The target is Arabidopsis thaliana RNA polymerase II C-terminal domain phosphatase-like 3 (CPL3).

Target sequence, whose residues carry no prefix: FASQKLSLVLDIDHTLLNSAKFNEVESRHEEILRKKEEQDREKPYRHLFRFLHMGMWTKLRPGIWNFLEKASKLYELHLYTMGNKLYATEMAKLLDPKGVLFNGRVISKGDDGDPLDGDERVPKSKDLEGVMGMESSVVIIDDSVRVWPQHKMNLIAVERYLYFPCSRRQFGLLGPSLLEL

Starting antibody Fv, numbered sequentially along its heavy (H:) and light (L:) chains: VH: EVQLVQSGAEVKKPGESLKISCKGSGYSFTDYWLGWVRQMPGKGLDWIGIIYPGDSDTRYSPSFQGQVTMSVDKSITTAYLQWNSLKASDTAMYYCARKYEQQHDFTFDYWGQGTLVTVSS VL: DIQMTQSPSSLSASVGDRVTITCRASQSISKYLNWYQQKPEKAPKSLIYAASSLQSGVPSRFSGSGSGTDFTLTISSLQPEDFATYYCQQWDSYPLTFGQGTKLEIK

In silico complex, binder last:
């Protein structure tokens, strides 16, 4: 156990990236996004993606690629989302195209309930179930404190990453989003 | 090595049912969307739909909605295309194809060898 | 539905020729366009994705260009193995649609 790395549990949404469904994006913003994506795909490290099969746009937080590289040297990385398995798999592939960072350490909670709306079995909070290692050796990065009722001492809370106007509205924020600036 | 191996050629009569298969190997079957494409004799390519084997989520072309059914059996890494009642116009080559590894770019990088379906009286 | 119209429907060319095939979309599809090659009695093969990105293992004599509604596939110096039918395919929106194909024949 002397050589065991600490575990780093990373929330996805509003922590590492921001996603918006096509129907949540206004036509004028869609036009801007298409031009930005065309320019971004020519860059060596991309930050803006369009997923036809999921019907969504995803914008990565600035500095994410450098962060993941450095964090992987110090921590055993885990992804944790309240999204479903499809979303978790897509985001893990997006963040780890070479498959060397997470090695299957991806936790998705959105599929635990019945597909019916309002299924009470769907978890409303996160815990360290399924995270390997001693609980005292786990660091959590998440934008939401309230979803970690049992592990607040392990949590480093970060400012929400809100790129899309619809995401700002979701949290009741006024003024322009980062897309609009 | 990624492979998609399809079931053999079929000769059927109008009104008969048919289920053809596409077995995937050499990759995580449940993690990639799988598409079906029709090619009528001497014609171009028609997209039928795609299915995600992980949860059986489907997207059909409107031209094929209600005409065929896509399904998967993930325990044997196999996808199916099924007709309840074949028509002569269903005579075609049918391909399965895997969606590209980089999920944000939508292209089919590996294709099965095709299944020829002939429907004639 | 987005219609994809290829030109020409067929052409004849000699080994060593420069060949250009075009694909036009009925509405803007940005760069969400692929090119496939299909030889007789074979499955299609991906050549180019996202209008201009060369698929792994595809020779550099193939190139793609365009954005919006007009796209071009170019073969800079035709080889014997390039005689095939070429299809464009859009992925801007469902349903996915293919062009009608361009048959490239030996002269």
């Amino acid at each position: 156990f002397a050589s065991q790395k600490l575990s780093l549990v990373l929330d996805i949404d509003h922590t590492l990236l921001n996603s918006a469904k096509f129907n949540e994006v206004e036509s004028r913003h869609e036009e801007i996004l298409r031009k930005k994506e065309e320019q971004d795909r020519e860059k060596p490290y991309r930050h803006l993606f369009r997923f036809l099969h999921m019907g969504m746009w995803t914008k990565l937080r600035p500095g994410i690629w450098n962060f993941l590289e450095k964090a992987s040297k110090l921590y055993e990385l885990h992804l944790y989302t309240m999204g479903n398995k499809l979303y978790a798999t897509e985001m893990a592939k997006l963040l780890d195209p070479k498959g060397v960072l997470f090695n299957g350490r991806v936790i998705s909670k959105g599929d635990d309930g019945d597909p019916l709306d309002g299924d009470e079995r769907v978890p409303k909070s996160k815990d360290l179930e399924g995270v390997m290692g001693m609980e005292s050796s786990v660091v959590i990065i998440d934008d939401s404190v309230r979803v970690w009722p049992q592990h607040k001492m392990n949590l480093i809370a970060v400012e929400r990453y809100l790129y899309f106007p619809c995401s700002r509205r979701q949290f009741g924020l006024l003024g322009p989003s980062l897309l609009e600036l | 090595e990624v492979q998609l191996v399809q079931s053999g050629a079929e000769v059927k009569k109008p009104g008969e049912s048919l289920k053809i298969s596409c077995k995937g190997s050499g990759y995580s079957f449940t993690d990639y969307w799988l598409g079906w494409v029709r090619q009528m004799p001497g014609k171009g390519l028609d997209w039928i739909g795609i299915i995600y084997p992980g949860d059986s989520d489907t997207r059909y072309s409107p031209s094929f909605q209600g005409q065929v059914t896509m399904s998967v059996d993930k325990s044997i890494t196999t996808a199916y295309l099924q007709w309840n009642s074949l028509k002569a116009s269903d005579t075609a080559m049918y391909y399965c194809a895997r969606k590209y590894e980089q999920q944000h770019d939508f292209t089919f990088d590996y294709w099965g060898q095709g299944t020829l379906v002939t429907v004639s009286s | 539905d987005i219609q994809m119209t290829q030109s020409p429907s067929s052409l004849s060319a000699s080994v060593g020729d420069r060949v250009t095939i075009t694909c036009r979309a009925s509405q803007s599809i940005s760069k969400y366009l692929n090119w496939y090659q299909q030889k007789p009695e074979k499955a299609p093969k991906s050549l180019i994705y996202a209008a201009s990105s060369l698929q792994s293992g595809v020779p550099s004599r193939f190139s793609g260009s365009g954005s919006g509604t007009d796209f071009t596939l170019t073969i800079s110096s035709l080889q014997p193995e390039d005689f095939a039918t070429y299809y464009c395919q859009q992925w801007d929106s469902y349903p996915l649609t293919f062009g009608q194909g361009t048959k490239l024949e030996i002269k």

All structures and outcomes here are computed, and none has been confirmed by experiment.

## Variant 1

Problem: L:Asp92 forms a salt bridge with the target's Arg34 and a backbone hydrogen bond to Arg50. Is L:D92G likely to harm binding?

Solution: Yes, it is predicted to be very harmful. The variant has no reliable pose, plausibly because glycine removes the charge that pairs with Arg34. The starting design remains the parent.

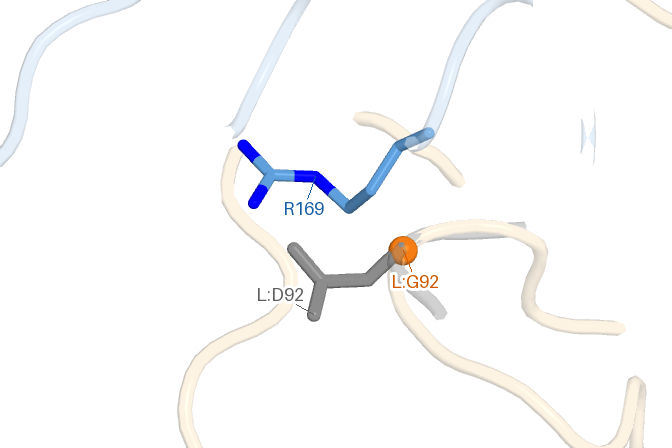
L:D92G near Arg169, with the parent overlaid on the new pose; close-ups show old side chains in gray, new ones in orange and target residues in blue. Throughout, dashed lines are the polar contacts of just the one model drawn; the description keeps to bonds found in a majority of the models.

## Variant 2

Problem: H:Tyr52 rests against Leu86, and H:Asp105 pairs with Arg41. Could H:Y52A with H:D105Y cost the binder some predicted grip?

Solution: Yes, the modelled grip loosens greatly, and the parent stays. No convincing complex emerges. Lost packing, lost charge pairing or both could be responsible.

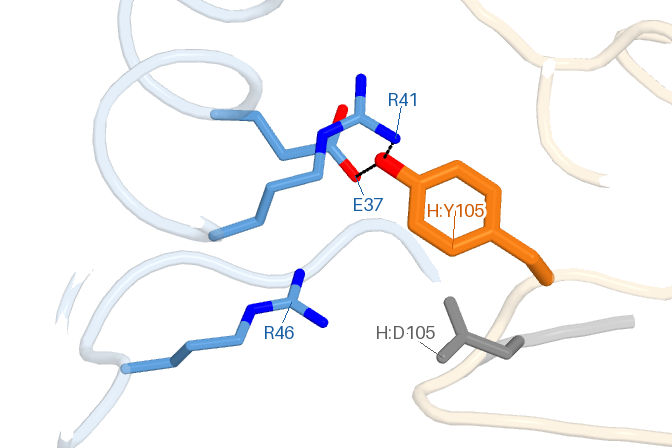
H:D105Y with Glu37, Arg41 and Arg46.

## Variant 3

Problem: H:Y52M alone replaces the ring that meets Leu86. Should this variant bind more tightly or more loosely than the parent?

Solution: Neither; it is predicted to bind about as well, and the parent is kept. Methionine makes no lasting contact, H:Asp31 leaves Thr89 and Lys93, and H:Lys99 leaves His53, while L:Tyr32 gains packing against Glu37. The ring at H:52 thus seems dispensable.

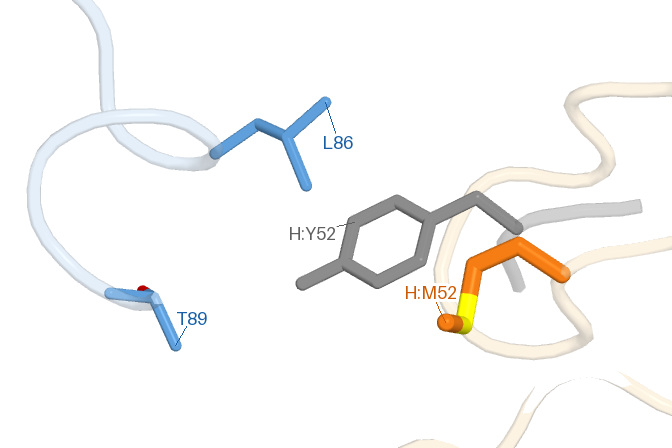
H:Y52M with Leu86 and Thr89.

## Variant 4

Problem: H:His104, in CDR-H3, hydrogen-bonds to Arg46 and lies against the strand residues Phe49 and Phe51. What would you expect H:H104G to do to binding?

Solution: It is predicted to strengthen binding, and this variant becomes the parent. Glycine only grazes Arg50 and Phe51, but H:Lys99 and H:Glu101 gain hydrogen bonds to His53. A smaller, more flexible residue may let the loop settle around that histidine.

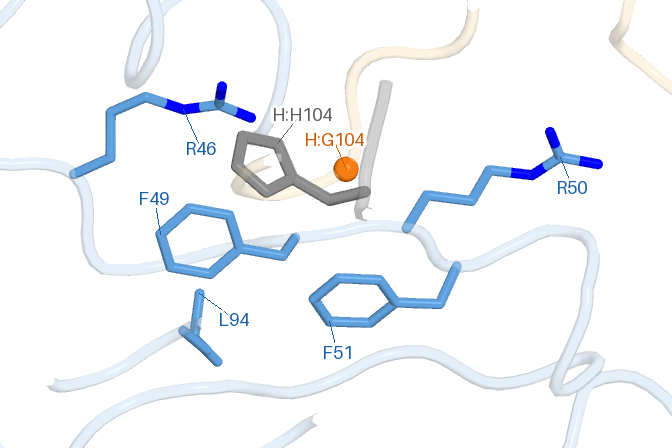
H:H104G with Arg46, Phe49, Arg50 and Phe51.

## Variant 5

Problem: H:Asp105 now forms salt bridges with both Arg41 and Arg46. How does predicted affinity change with H:D105G?

Solution: Predicted affinity falls sharply, so the aspartate stays. The variant cannot be placed with confidence, which suggests that a carboxylate between these arginines anchors the loop.

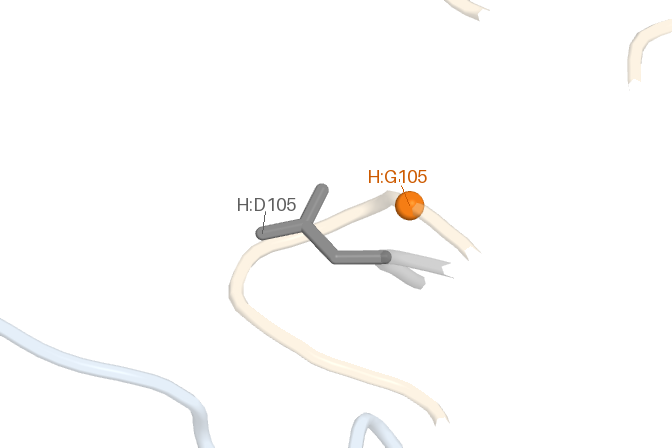
H:D105G, with the parent overlaid on the new pose and no target residue near enough to draw.

## Variant 6

Problem: H:Lys99 and H:Glu101 hydrogen-bond to His53, while H:Gly104 skims Arg50 and Phe51. Are H:K99S, H:E101N and H:G104A together likely to harm binding?

Solution: No, they are predicted to be neutral, and the parent is unchanged. Serine lets go of His53, asparagine bonds to His53 and Glu90, and alanine meets Phe49 and Phe51. Gains and losses may cancel.

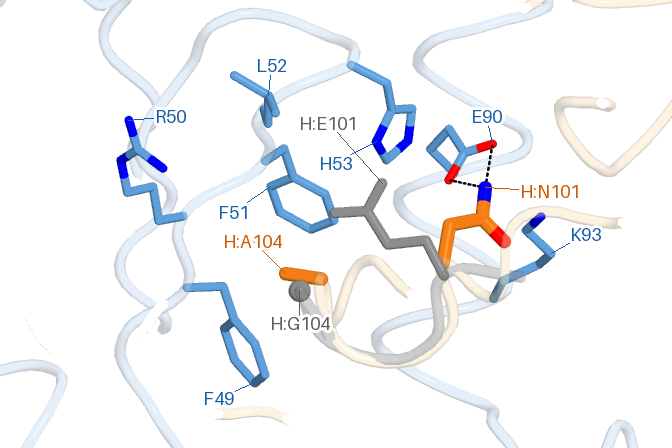
H:E101N and H:G104A with Phe49, Phe51, His53 and Glu90.

## Variant 7

Problem: H:Tyr52 touches Leu86, L:Ser30 brushes Arg34 and Glu38, and L:Asp92 holds Arg34 and Arg50. Could H:Y52W, L:S30R and L:D92Y cost some predicted grip?

Solution: Yes, the computed grip is far looser, with no dependable pose, and the parent stands. Removing an acid and adding a positive charge near Arg34 may be unfavorable, though no single substitution can be blamed.

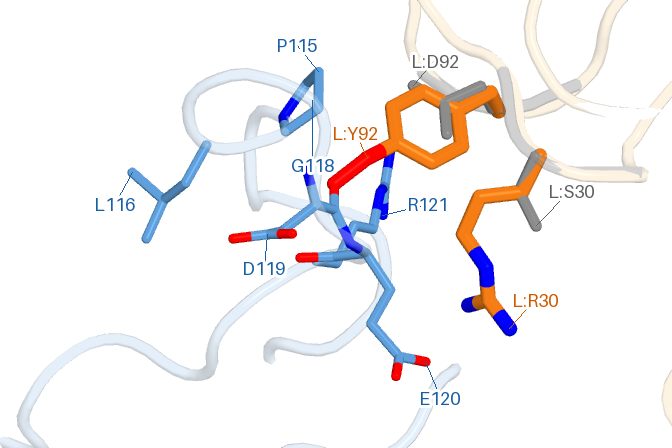
L:D92Y and L:S30R near Asp119, Glu120 and Arg121, with the parent overlaid on the new pose.

## Variant 8

Problem: H:Lys99 bonds to His53, H:Asp105 pairs with Arg41 and Arg46, and L:Ser30 grazes Arg34 and Glu38. Should H:K99N, H:D105W and L:S30L make binding tighter or looser?

Solution: Much looser, by prediction, so none is kept. Asparagine preserves the His53 bond, leucine meets Arg34, and tryptophan lies against Arg41 and Arg46. Packing probably cannot replace the salt bridges, although the substitutions are not separated, and hydrogen bonds from H:Glu101 and L:Ser67 also disappear.

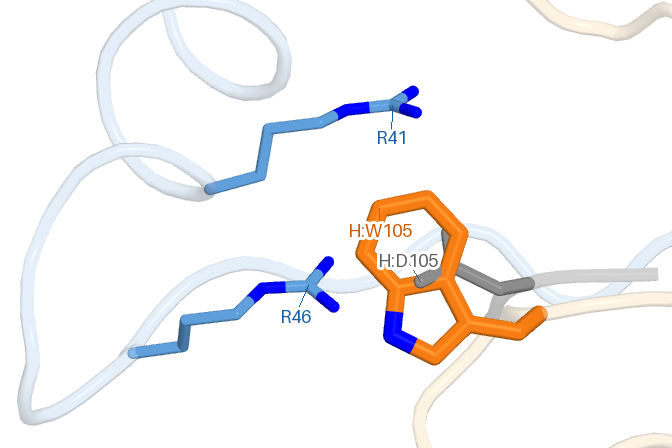
H:D105W with Arg41 and Arg46.

## Variant 9

Problem: L:Tyr94, in CDR-L3, leans on Leu52. What would you expect L:Y94R to do to binding?

Solution: It is predicted to weaken binding severely, leaving no trustworthy pose, and tyrosine stays. A flexible, charged side chain is probably a poor substitute for a ring beside leucine.

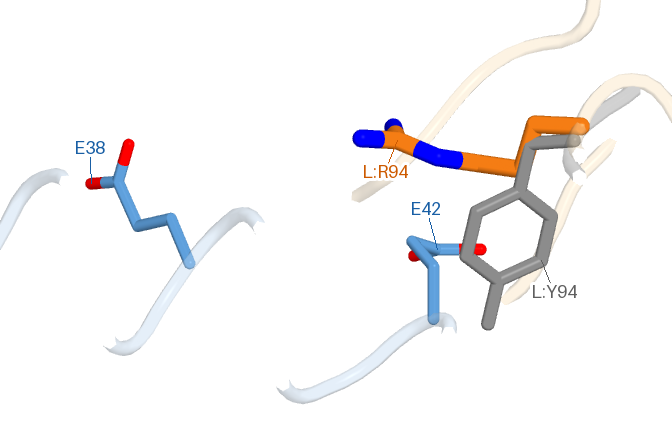
L:Y94R near Glu38 and Glu42, with the parent overlaid on the new pose.

## Variant 10

Problem: H:Lys99 bonds to His53, H:Gln102 just reaches Pro97, and L:Trp91 skims Arg50 and Leu52. How does predicted affinity change with H:K99D, H:Q102W and L:W91Y?

Solution: Predicted affinity rises, and all three enter the parent. Aspartate keeps a bond to His53, tryptophan covers Lys93 and Pro97, and tyrosine remains peripheral. H:Glu101 releases His53, while H:Ile50 gains packing there and H:Phe106 meets both Leu52 and His53. The broad indole ring may help by burying nonpolar surface, but the credit belongs to the set.

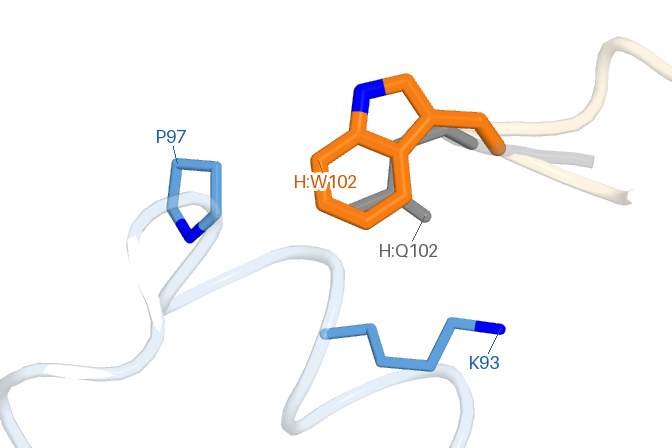
H:Q102W with Lys93 and Pro97.

## Variant 11

Problem: H:Phe106 sits against Leu52 and His53. Is H:F106H likely to harm binding?

Solution: No, the prediction is neutral, and the parent is retained. Histidine hydrogen-bonds to His53 but gives up Leu52, perhaps an even trade. H:Glu101 also gains contacts with Phe51 and Lys93.

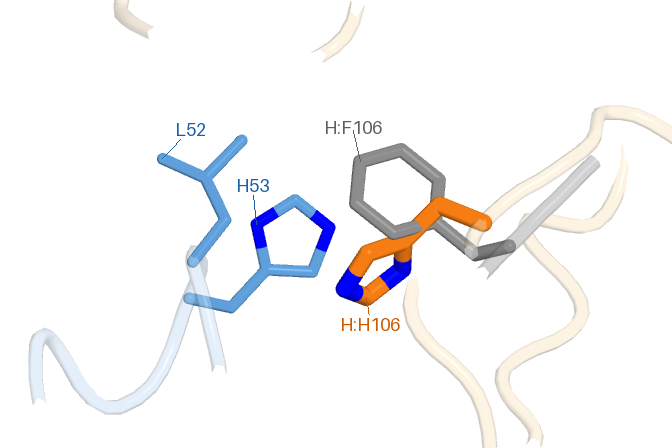
H:F106H with Leu52 and His53.

## Variant 12

Problem: L:Tyr94 now lies against Leu52 and His53 and hydrogen-bonds to the latter. Could L:Y94Q cost some predicted grip?

Solution: Yes, the modelled grip loosens, and the parent stays. Glutamine scarcely reaches either residue, and H:Arg59 loses its bond to the His53 backbone. As with arginine, polarity apparently cannot replace the ring.

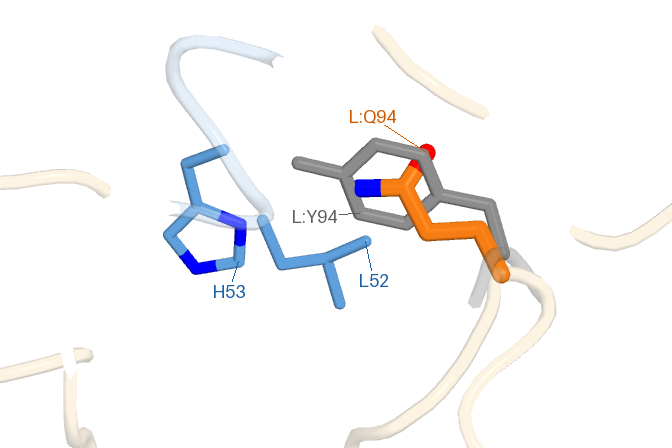
L:Y94Q with Leu52 and His53.

## Variant 13

Problem: L:Tyr32, in CDR-L1, hydrogen-bonds to Glu37 and rests against it and Arg50. Should L:Y32H bind more tightly or more loosely?

Solution: Neither; predicted binding is similar, and tyrosine is kept. Histidine makes only glancing contacts, but a new salt bridge between L:Asp92 and Arg50 may compensate.

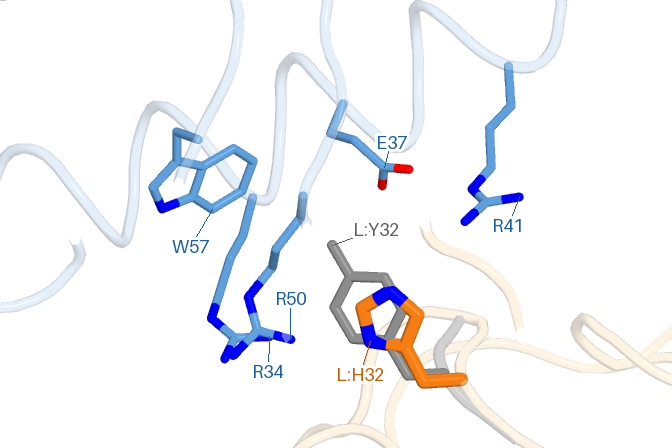
L:Y32H with Arg34, Glu37, Arg41 and Arg50.

## Variant 14

Problem: H:Phe106 still contacts Leu52 and His53. What would you expect H:F106Y to do to binding?

Solution: It is predicted to strengthen binding slightly, and it is carried forward. Tyrosine keeps both contacts, adds Phe51, and hydrogen-bonds to the backbone of Leu52 and His53. H:Glu101 gains the same contacts as with histidine, so the edge probably comes from adding hydrogen bonds without sacrificing packing.

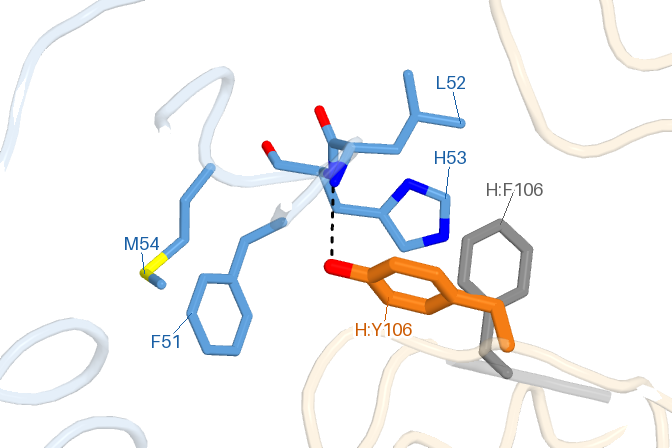
H:F106Y with Phe51, Leu52, His53 and Met54.

## What the predictions favor

Variant 14 is the best overall, with far better predicted binding than the start. It carries H:K99D, H:Q102W, H:H104G, H:F106Y and L:W91Y.

Final sequence: VH: EVQLVQSGAEVKKPGESLKISCKGSGYSFTDYWLGWVRQMPGKGLDWIGIIYPGDSDTRYSPSFQGQVTMSVDKSITTAYLQWNSLKASDTAMYYCARDYEWQGDYTFDYWGQGTLVTVSS VL: DIQMTQSPSSLSASVGDRVTITCRASQSISKYLNWYQQKPEKAPKSLIYAASSLQSGVPSRFSGSGSGTDFTLTISSLQPEDFATYYCQQYDSYPLTFGQGTKLEIK

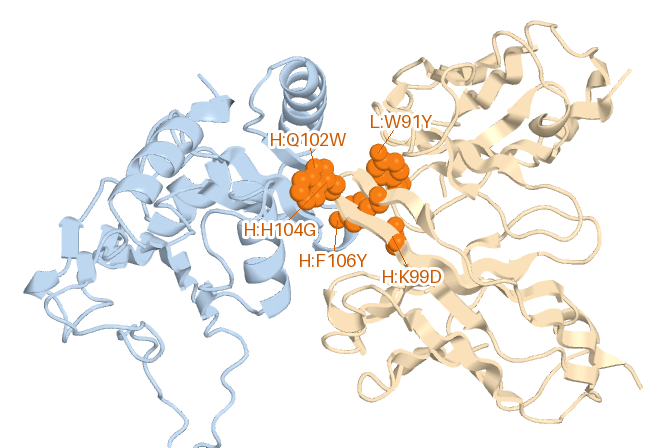
The final complex, with the target in pale blue, the binder in pale orange and side chains that differ from the start as orange spheres.

The predictions favor acids facing the target's helical arginines: H:Asp105 at Arg41 and L:Asp92 at Arg34. Around Leu52 and His53, they favor rings that both pack and hydrogen-bond, namely L:Tyr94 and, by a slight margin, H:Tyr106. A small residue suits H:104. Tryptophan at H:102 and aspartate at H:99 are favored as part of a set with L:Tyr91, while H:52 tolerates methionine and L:32 histidine.

They argue against putting arginine or glutamine at L:94, and against removing either anchoring aspartate, since every variant lacking one is predicted to bind far worse.